Interviewer: Let's start with the two sequences. The target, a DUF1508 domain-containing protein from Clostridiaceae, reads: MAFFQVKLNPSGRFYFVFCHQEDFSMVSRSYADRAQLEESIVQLRKFSDLYEIIDRHPPAFYPCFLIHKECSGQVFFQAYGLKGDLIMTSMPFHTLAECQKAIAALKQRAKDSKVQDLT
The starting binder, a nanobody numbered straight along its chain, reads: EVQLVESGGGLVQPGGSLRLSCAASDYEFIIYRMGWYRQAPGKGREFVAAIYFFGTTHYADSVKGRFTISRDNSKNTVYLQMNSLRAEDTAVYYCAAEVVGPTPKEYWGQGTQVTVSS
Where does one sit on the other?

Designer: The modelled site is a patch of neighbouring strands and the loops beside them. On the target, the strands offer N9, R13, Y15, V17, M26, V27, E70, Q74, F76, Q78, T89 and S90; the loops add S11, R29, S30, D85, L86, M91 and P92. It is a mostly greasy surface with a few charges, notably R13, R29 and E70. The binder meets it with all three CDRs: residues 27 to 32 in CDR1, 52 to 54 in CDR2, and 100 to 102 in CDR3.

Interviewer: How solid is the evidence?

Designer: It is all computed. The structures are models, and every verdict on binding comes from a predicted score for the interface, not from an experiment.

Interviewer: I'm worried Y32D/Y52H might wreck binding. Should I be?

Designer: In the starting design, Y32 of CDR1 packs on the target's T89 and M91, and its side chain hydrogen-bonds to the backbone of S90. Y52 of CDR2 packs on M91 and P92. And yes, binding is predicted to worsen, by a large margin, so the start remains the incumbent. The model can't place either new side chain reliably. A likely reason is that aspartate brings a charge and no ring to a spot where an aromatic was packing, though the two swaps can't be separated.

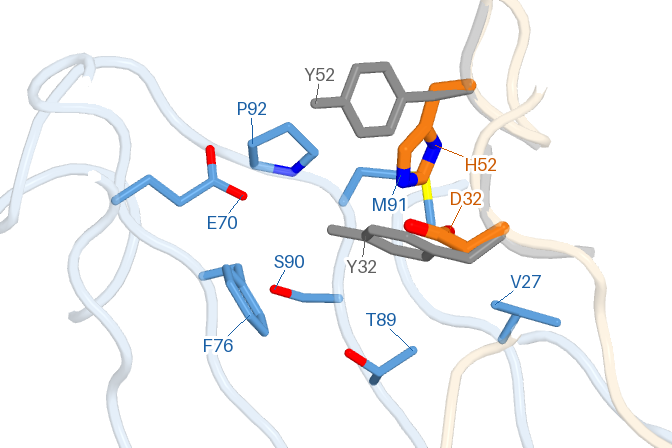
Y32D/Y52H laid onto the earlier design's pose, with the old side chains gray, the new ones orange, and target residues including T89, S90, M91 and P92 blue. Each close-up shows one of several predicted models, with close polar atoms joined by dashes; the discussion ignores those that don't recur across predictions.

Interviewer: Next, I30F/F53W. Is the interaction with the target likely to be reinforced?

Designer: I30, in CDR1, packs on the target's N9, Y15 and S30. F53, in CDR2, packs on Y15, V27 and M91. The interaction is likely undermined, and the predicted loss is large; the incumbent stays. Neither new residue gets a trustworthy position, so there are no contacts to reason from. Both side chains grow, and perhaps there is little room for that around Y15.

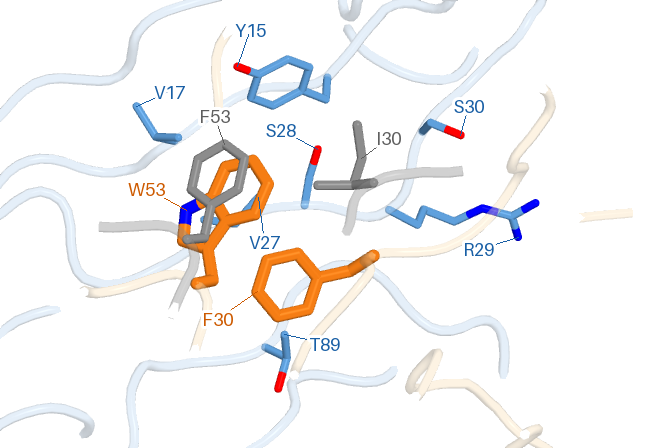
I30F/F53W beside target residues Y15, V17, V27, S30 and T89.

Interviewer: Does T56N/V100L strengthen how the binder holds onto the target?

Designer: T56, in CDR2, has no steady contact with the target. V100, in CDR3, packs on R29 and T89. Yes, the mutant is predicted to bind better, and it becomes the incumbent. N56 now packs on P92. L100 packs on R29 and L86, and its backbone pairs with that of S30. Nearby, E28 gains a salt bridge with R13. Leucine's larger greasy side chain probably covers more of the target than valine's, but N56 may contribute too.

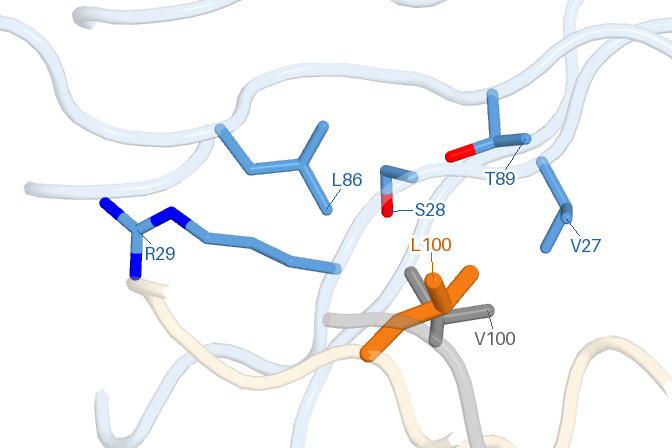
V100L in CDR3, near target residues R29, S30, L86 and T89.

Interviewer: What verdict would you give P102Y/P104M for binding the target?

Designer: Both prolines are in CDR3. P102 packs on the target's R29 and shares a backbone hydrogen bond with L86, while P104 packs on Y80 and L86. The verdict is favourable: binding is predicted to go up, and this mutant takes over as the incumbent. Y102 keeps the backbone bond to L86, packs on G84 and D85, and reaches the backbone of K83 with a side-chain hydrogen bond. M104 packs on F76. Y52 also picks up a hydrogen bond to Q74. The likely gain is in side chains that can do more than proline's, but the model doesn't say which swap matters more.

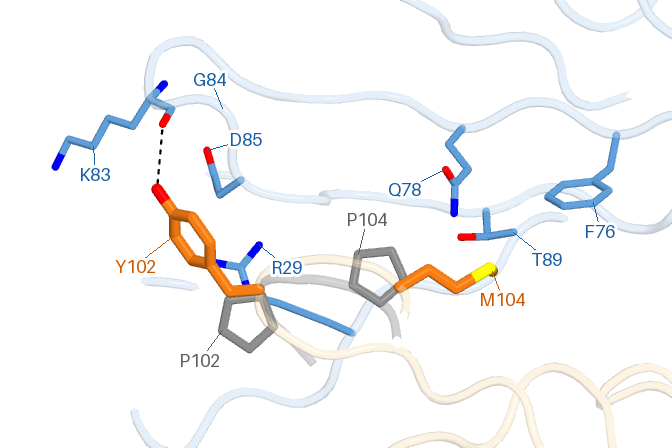
P102Y/P104M, with target residues F76, K83, G84 and D85 among those drawn.

Interviewer: Predict the outcome of L100Y/T103D on complex formation.

Designer: L100 now packs on the target's R29, L86 and T89. T103, also in CDR3, only grazes L86. Complex formation is predicted to be strongly disfavoured, and the incumbent holds. Oddly, Y100 makes more contacts than leucine did: it packs along V27 to R29 and L86 to T89, and hydrogen-bonds to T89 and to the backbone of I87 and M88. D103 touches nothing steadily. Elsewhere, Y52 loses its bond to Q74, and F54 leaves S90 and M91 for V17 and F24. The new contacts don't explain the drop; the disturbance in CDR2 may be part of it.

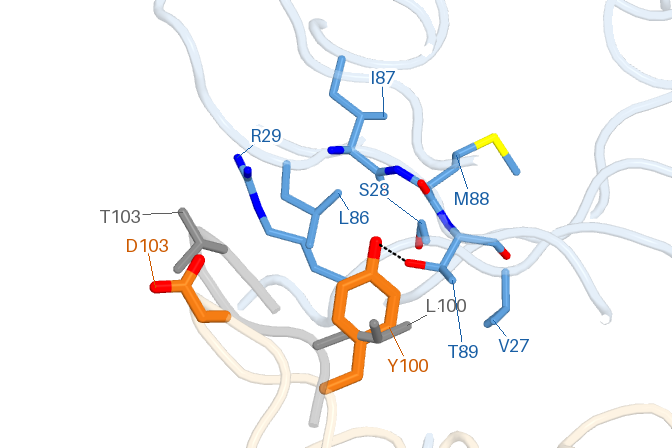
L100Y/T103D, with target residues R29, L86, I87, M88 and T89 among those drawn.

Interviewer: I'm worried E28V/N56M might wreck binding. Should I be?

Designer: E28, in CDR1, hydrogen-bonds through its backbone to the target's N9, R13 and S30, and packs on R13. N56 packs on P92. No, the mutant seems to leave binding alone: it is predicted to be about level, so the incumbent stays. V28 keeps every one of those contacts, and M56 packs on M91 as well as P92. Position 28 seems to work mainly through its backbone, which would explain why losing the charge costs so little.

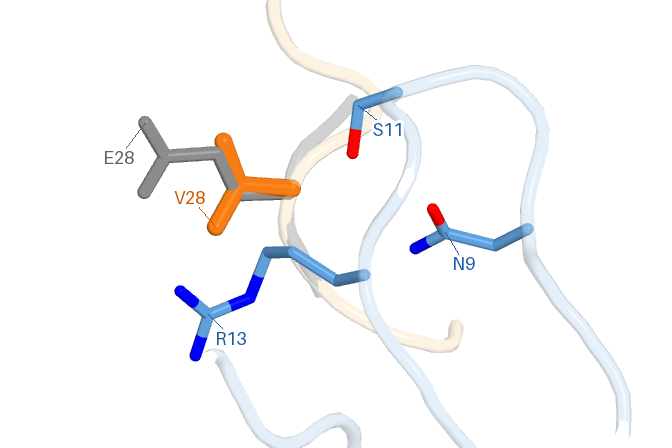
E28V in CDR1, beside target residues N9, S11 and R13.

Interviewer: Is the interaction likely to be reinforced by R33L/L100M?

Designer: R33, in CDR1, forms a salt bridge with the target's E70. L100 packs on R29, L86 and T89. The interaction is likely undermined, and badly; the incumbent is unchanged. L33 finds no steady partner, and M100 moves over to F76. The CDR1 contacts rearrange too, with E28 losing its backbone bonds to N9 and R13. Leucine has no charge to offer E70, which probably hurts, though L100M may share the blame.

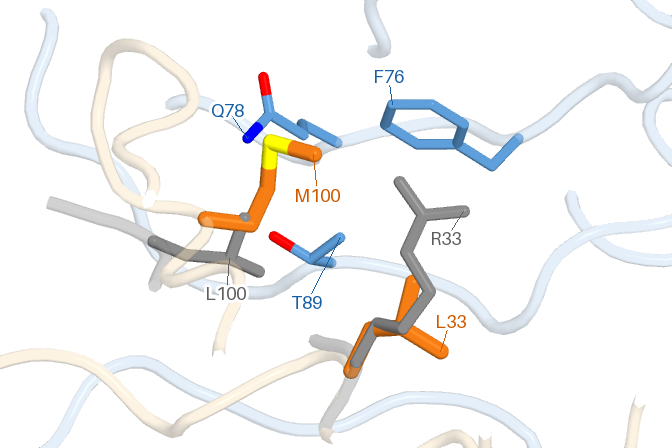
R33L/L100M, with the old binder laid onto the new pose and target residues F76, Q78 and T89 drawn.

Interviewer: Does Y32G/L100V strengthen the binder's hold?

Designer: In the incumbent, Y32 packs on the target's F76, T89 and S90, and its side chain hydrogen-bonds to the S90 backbone. L100 still packs on R29, L86 and T89. No, binding is predicted to get much weaker, and the incumbent stands. The model gives no dependable placement for either new residue. Glycine has no side chain to replace the tyrosine, which is the simplest explanation, but L100V also trims a contact residue.

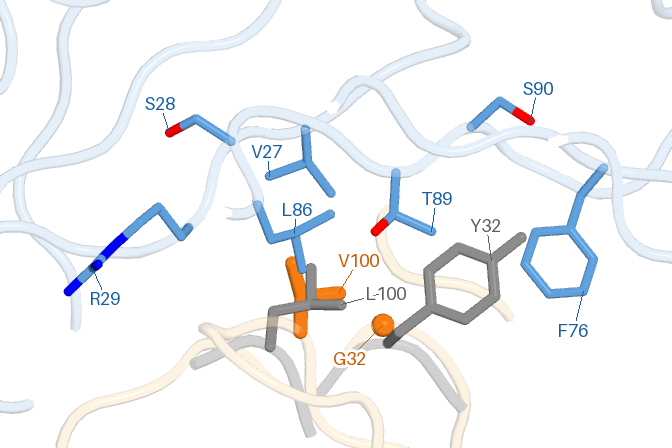
Y32G/L100V, with target residues R29, F76, L86, T89 and S90 among those drawn.

Interviewer: And Y32G/L100F: what verdict would you give that one?

Designer: The same two residues change, from the same starting contacts. The verdict is unfavourable: binding is predicted to go down sharply, and the incumbent remains. G32 touches nothing steadily. F100 packs on the target's V27, L86 and T89 but gives up R29. E28 loses its backbone bond to N9, and F54 loses S90. Again, the missing aromatic at 32 is the likely problem, though position 100 changes in both glycine mutants, so neither isolates it.

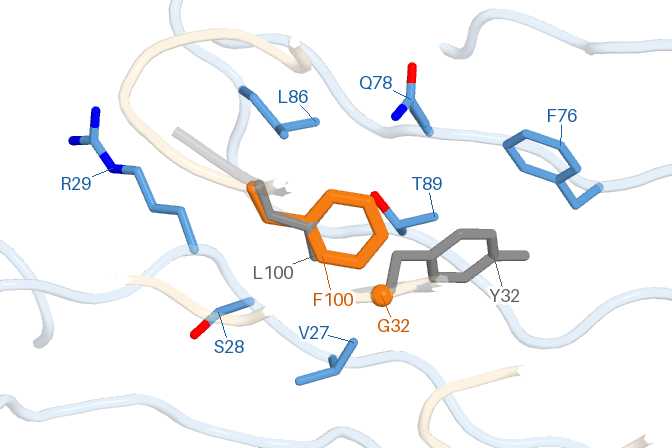
Y32G/L100F, near target residues V27, F76, L86 and T89.

Interviewer: Predict the outcome of Y52K/N56M on complex formation.

Designer: Y52 hydrogen-bonds to the target's Q74 and packs on P92, where N56 packs too. Complex formation is predicted to be strongly disfavoured, so the incumbent stays. Neither new side chain can be placed with confidence. N56M was harmless alongside E28V, so suspicion falls on Y52K: lysine has no ring to set against P92.

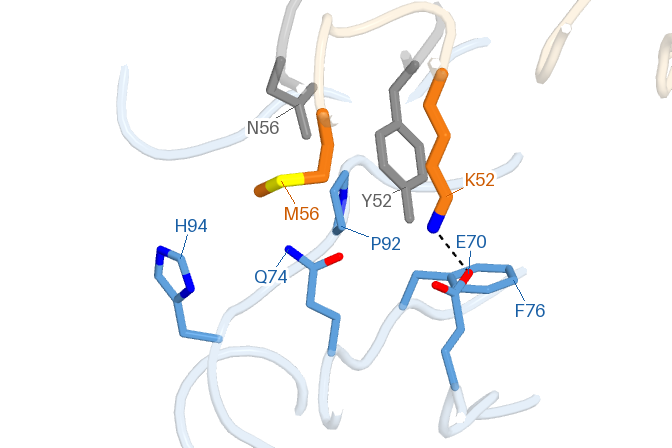
Y52K/N56M, with target residues E70, Q74, F76 and P92 among those drawn.

Interviewer: I'm worried F53N/F54V might wreck binding. Should I be?

Designer: These are neighbours in CDR2. F53 packs on the target's Y15 and V27, and F54 packs on S25, M26, V27, S90 and M91. Yes, binding is predicted to worsen greatly, and the incumbent is kept. The model has no firm position for N53 or V54. One swap puts a polar group on a greasy surface and the other shrinks a large ring; either could be costly.

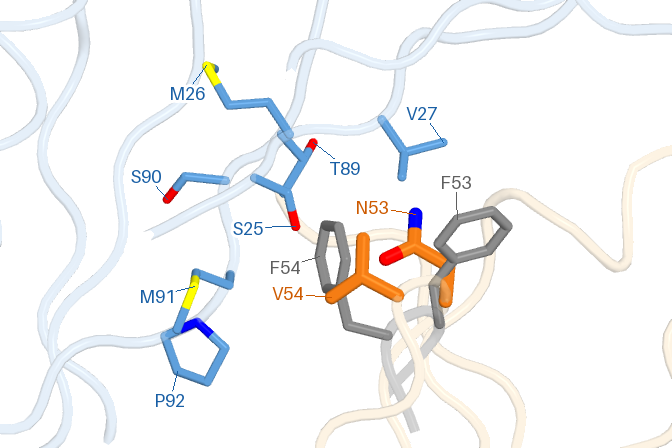
F53N/F54V, with target residues M26, V27, S90 and M91 among those drawn.

Interviewer: Is N56I/M104V likely to reinforce the interaction?

Designer: N56 packs on the target's P92, and M104 packs on F76. No, it is likely undermined: the mutant is predicted to be plainly worse, and the incumbent stays. I56 actually adds M91 to its contact with P92. V104, though, loses F76 and only brushes Q78, Y80 and L86. The shorter valine probably can't replace methionine's contact there.

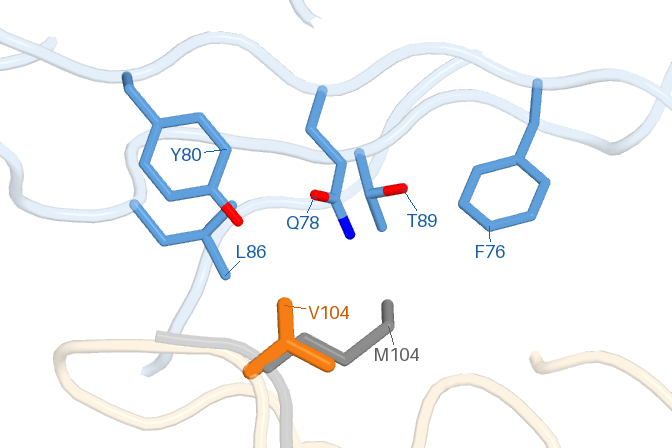
M104V in CDR3, with target residues F76, Q78, Y80 and L86 among those drawn.

Interviewer: Does R33K/N56F strengthen how the binder holds on?

Designer: R33 has its salt bridge with the target's E70, and N56 its packing on P92. No, binding is predicted to stay roughly where it was, so the incumbent isn't replaced. K33 keeps the salt bridge, and F56 packs on both M91 and P92. The preserved positive charge at 33 likely explains the tolerance.

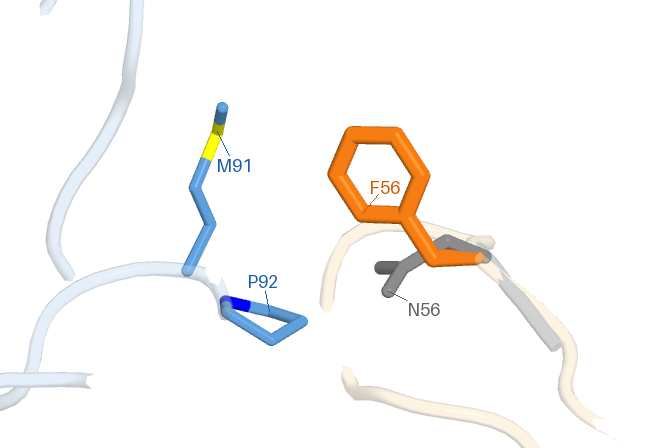
N56F in CDR2, against target residues M91 and P92.

Interviewer: What verdict for Y52L/F54Y?

Designer: Y52 bonds to the target's Q74 and packs on P92, while F54 packs on S25, M26, V27, S90 and M91. Unfavourable: binding is predicted to fall a long way, and the incumbent holds. Neither replacement settles into a confident position. Leucine can't make a side-chain hydrogen bond to Q74, which may matter, but F54Y could be just as responsible.

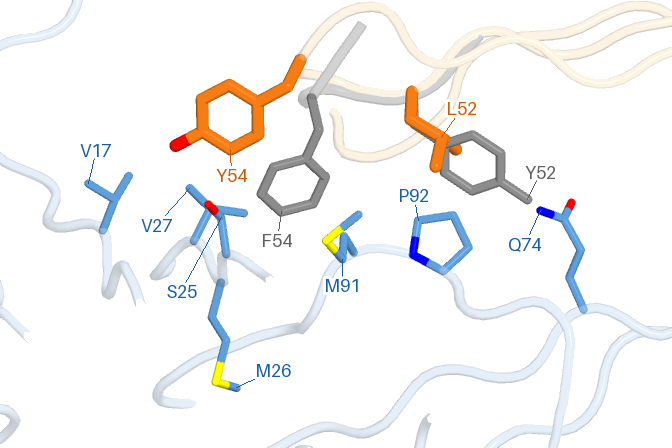
Y52L/F54Y laid onto the earlier design's pose, with target residues M26, V27, Q74, M91 and P92 among those drawn.

Interviewer: Predict the outcome of Y27S/Y32W on complex formation.

Designer: Y27, in CDR1, hydrogen-bonds through its backbone to the target's S11. Y32 packs on F76, T89 and S90, with its side-chain bond to the S90 backbone. Complex formation is predicted to be favoured, and the mutant becomes the incumbent. S27 only skims N9 and S11. W32 packs on F76 and T89 and keeps the bond to S90. The binder's E98 also no longer sits close to the target's E70, a pairing of like charges. Tryptophan's large aromatic surface probably suits F76, but the share owed to Y27S is unknown.

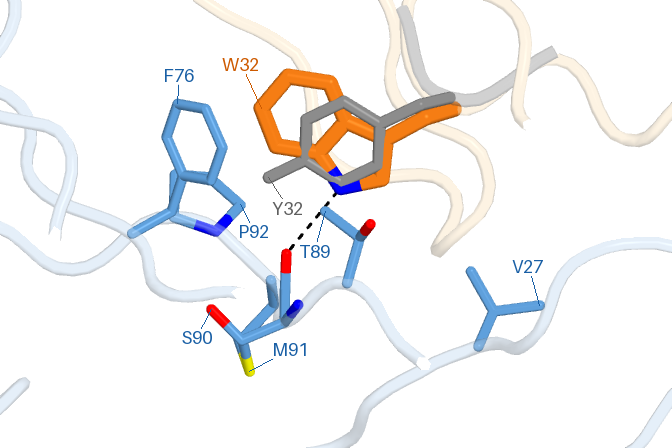
Y32W in CDR1, with target residues F76, T89 and S90 among those drawn.

Interviewer: I'm worried R33I/F54M might wreck binding. Should I be?

Designer: R33 pairs with the target's E70, and F54 packs on S25, M26, V27, S90 and M91. Yes, binding is predicted to worsen heavily, and the incumbent stays. The model can't settle either new side chain. Isoleucine, like leucine before it, can't answer the charge on E70, though F54M may add to the damage.

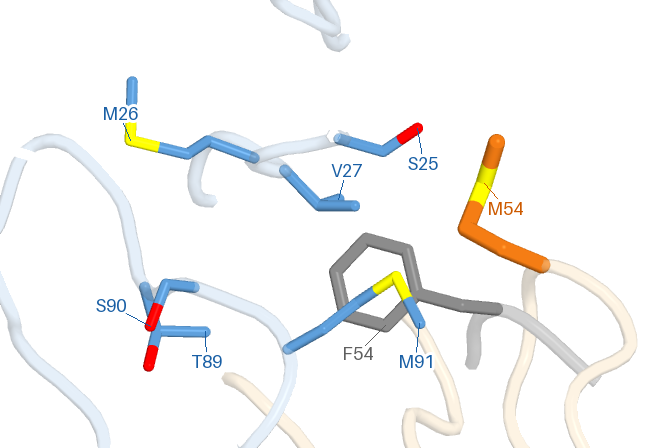
F54M in CDR2, beside target residues S25, M26, V27, S90 and M91.

Interviewer: Is the interaction likely to be reinforced by I30V/F53H?

Designer: I30 packs on the target's Y15, V27 and S30, and F53 on Y15 and V27. It is likely undermined; the mutant is predicted to be worse, and the incumbent remains. V30 loses V27, while H53 keeps both of its partners. L100 gains a backbone bond with S30, but F54 loses M91. A smaller side chain at 30 and a more polar one at 53 both fit this greasy patch less well, which may be enough.

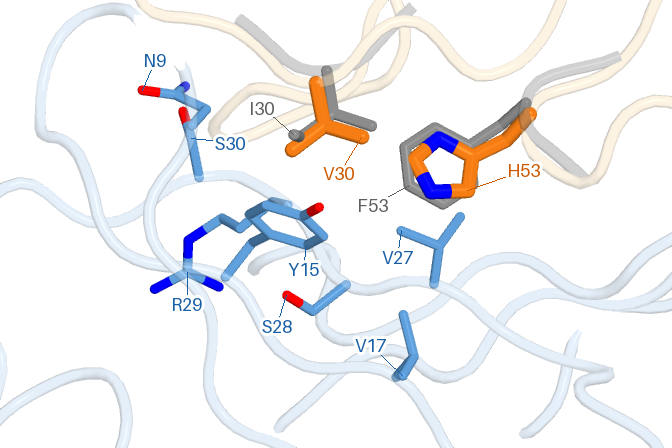
I30V/F53H, with target residues Y15, V27 and S30 among those drawn.

Interviewer: Does F53V/M104N strengthen the hold?

Designer: F53 packs on the target's Y15 and V27, and M104 on F76. No, binding is predicted to get far weaker, and the incumbent stays. V53 barely reaches V27. N104 loses F76 and has only passing contact with Q78, Y80 and L86. Two greasy contacts fade at once, which probably accounts for the drop.

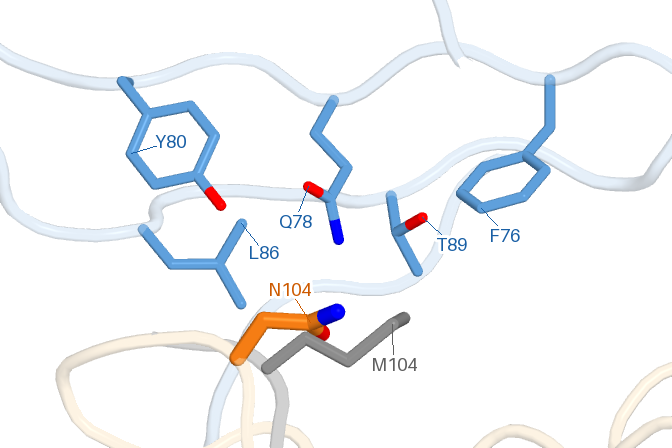
M104N in CDR3, with target residues F76, Q78, Y80 and L86 among those drawn.

Interviewer: What verdict would you give F53Y/L100Y?

Designer: F53 has the same two partners, and L100 packs on the target's R29, L86 and T89. Unfavourable: binding is predicted to drop steeply, so the incumbent is kept. The whole pose shifts. Y53 keeps only V27, while Y100 packs on H68 and F76 and bonds through its backbone to Q78. E28 trades its contacts with N9 and R13 for a salt bridge with R29. Position 100 may not accommodate a bulkier, more polar side chain without moving the binder.

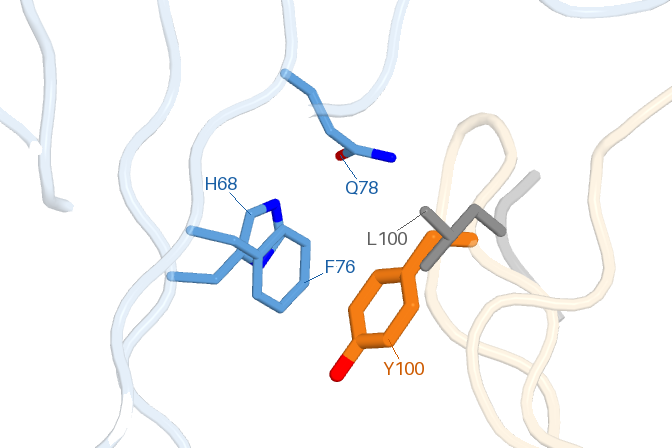
L100Y, with the old binder laid onto the new pose and target residues H68, F76 and Q78 drawn.

Interviewer: So which design is the overall best?

Designer: The Y27S/Y32W mutant, which also carries T56N, V100L, P102Y and P104M. It is predicted to be far better than the start, with a confidently modelled interface. Its sequence is: EVQLVESGGGLVQPGGSLRLSCAASDSEFIIWRMGWYRQAPGKGREFVAAIYFFGNTHYADSVKGRFTISRDNSKNTVYLQMNSLRAEDTAVYYCAAEVLGYTMKEYWGQGTQVTVSS

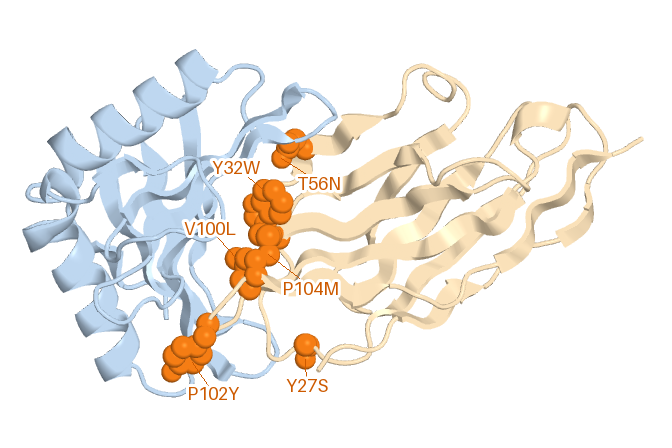
The whole final complex, with the target pale blue, the binder pale orange, and the side chains that differ from the start shown as orange spheres.

Interviewer: What does this target want from a binder?

Designer: The predictions favor a greasy, aromatic surface with one well-placed positive charge. Most swaps came in pairs, so the lessons carry some doubt.

In CDR1, position 32 wants a large aromatic that packs on F76 and T89 and bonds to the S90 backbone; tryptophan is in the best design, and aspartate and glycine both appear in heavy losses. Position 33 wants a positive charge for E70: lysine is tolerated, while leucine and isoleucine come with large losses. I30 is best kept, as neither phenylalanine nor valine helped. Position 28 is forgiving, since its backbone does much of the work.

In CDR2, keep Y52 for Q74 and P92, F53 for Y15 and V27, and F54 for the stretch from S25 to V27 plus S90 and M91. Every replacement tried at these three sits in a losing mutant, even the conservative ones. Position 56 is freer: methionine and phenylalanine appear in mutants that break even.

In CDR3, leucine at 100 suits R29, L86 and T89; no mutant that replaces it wins, and tyrosine fails twice despite making plenty of contacts. Methionine at 104 suits F76, where valine and asparagine lose the contact. Tyrosine at 102 looks useful near D85 and L86, but it was only tested together with M104.

What to avoid, then, is removing the ring at 32, neutralising 33, or putting small or polar side chains against the greasy patches. And don't judge a swap by its number of contacts alone.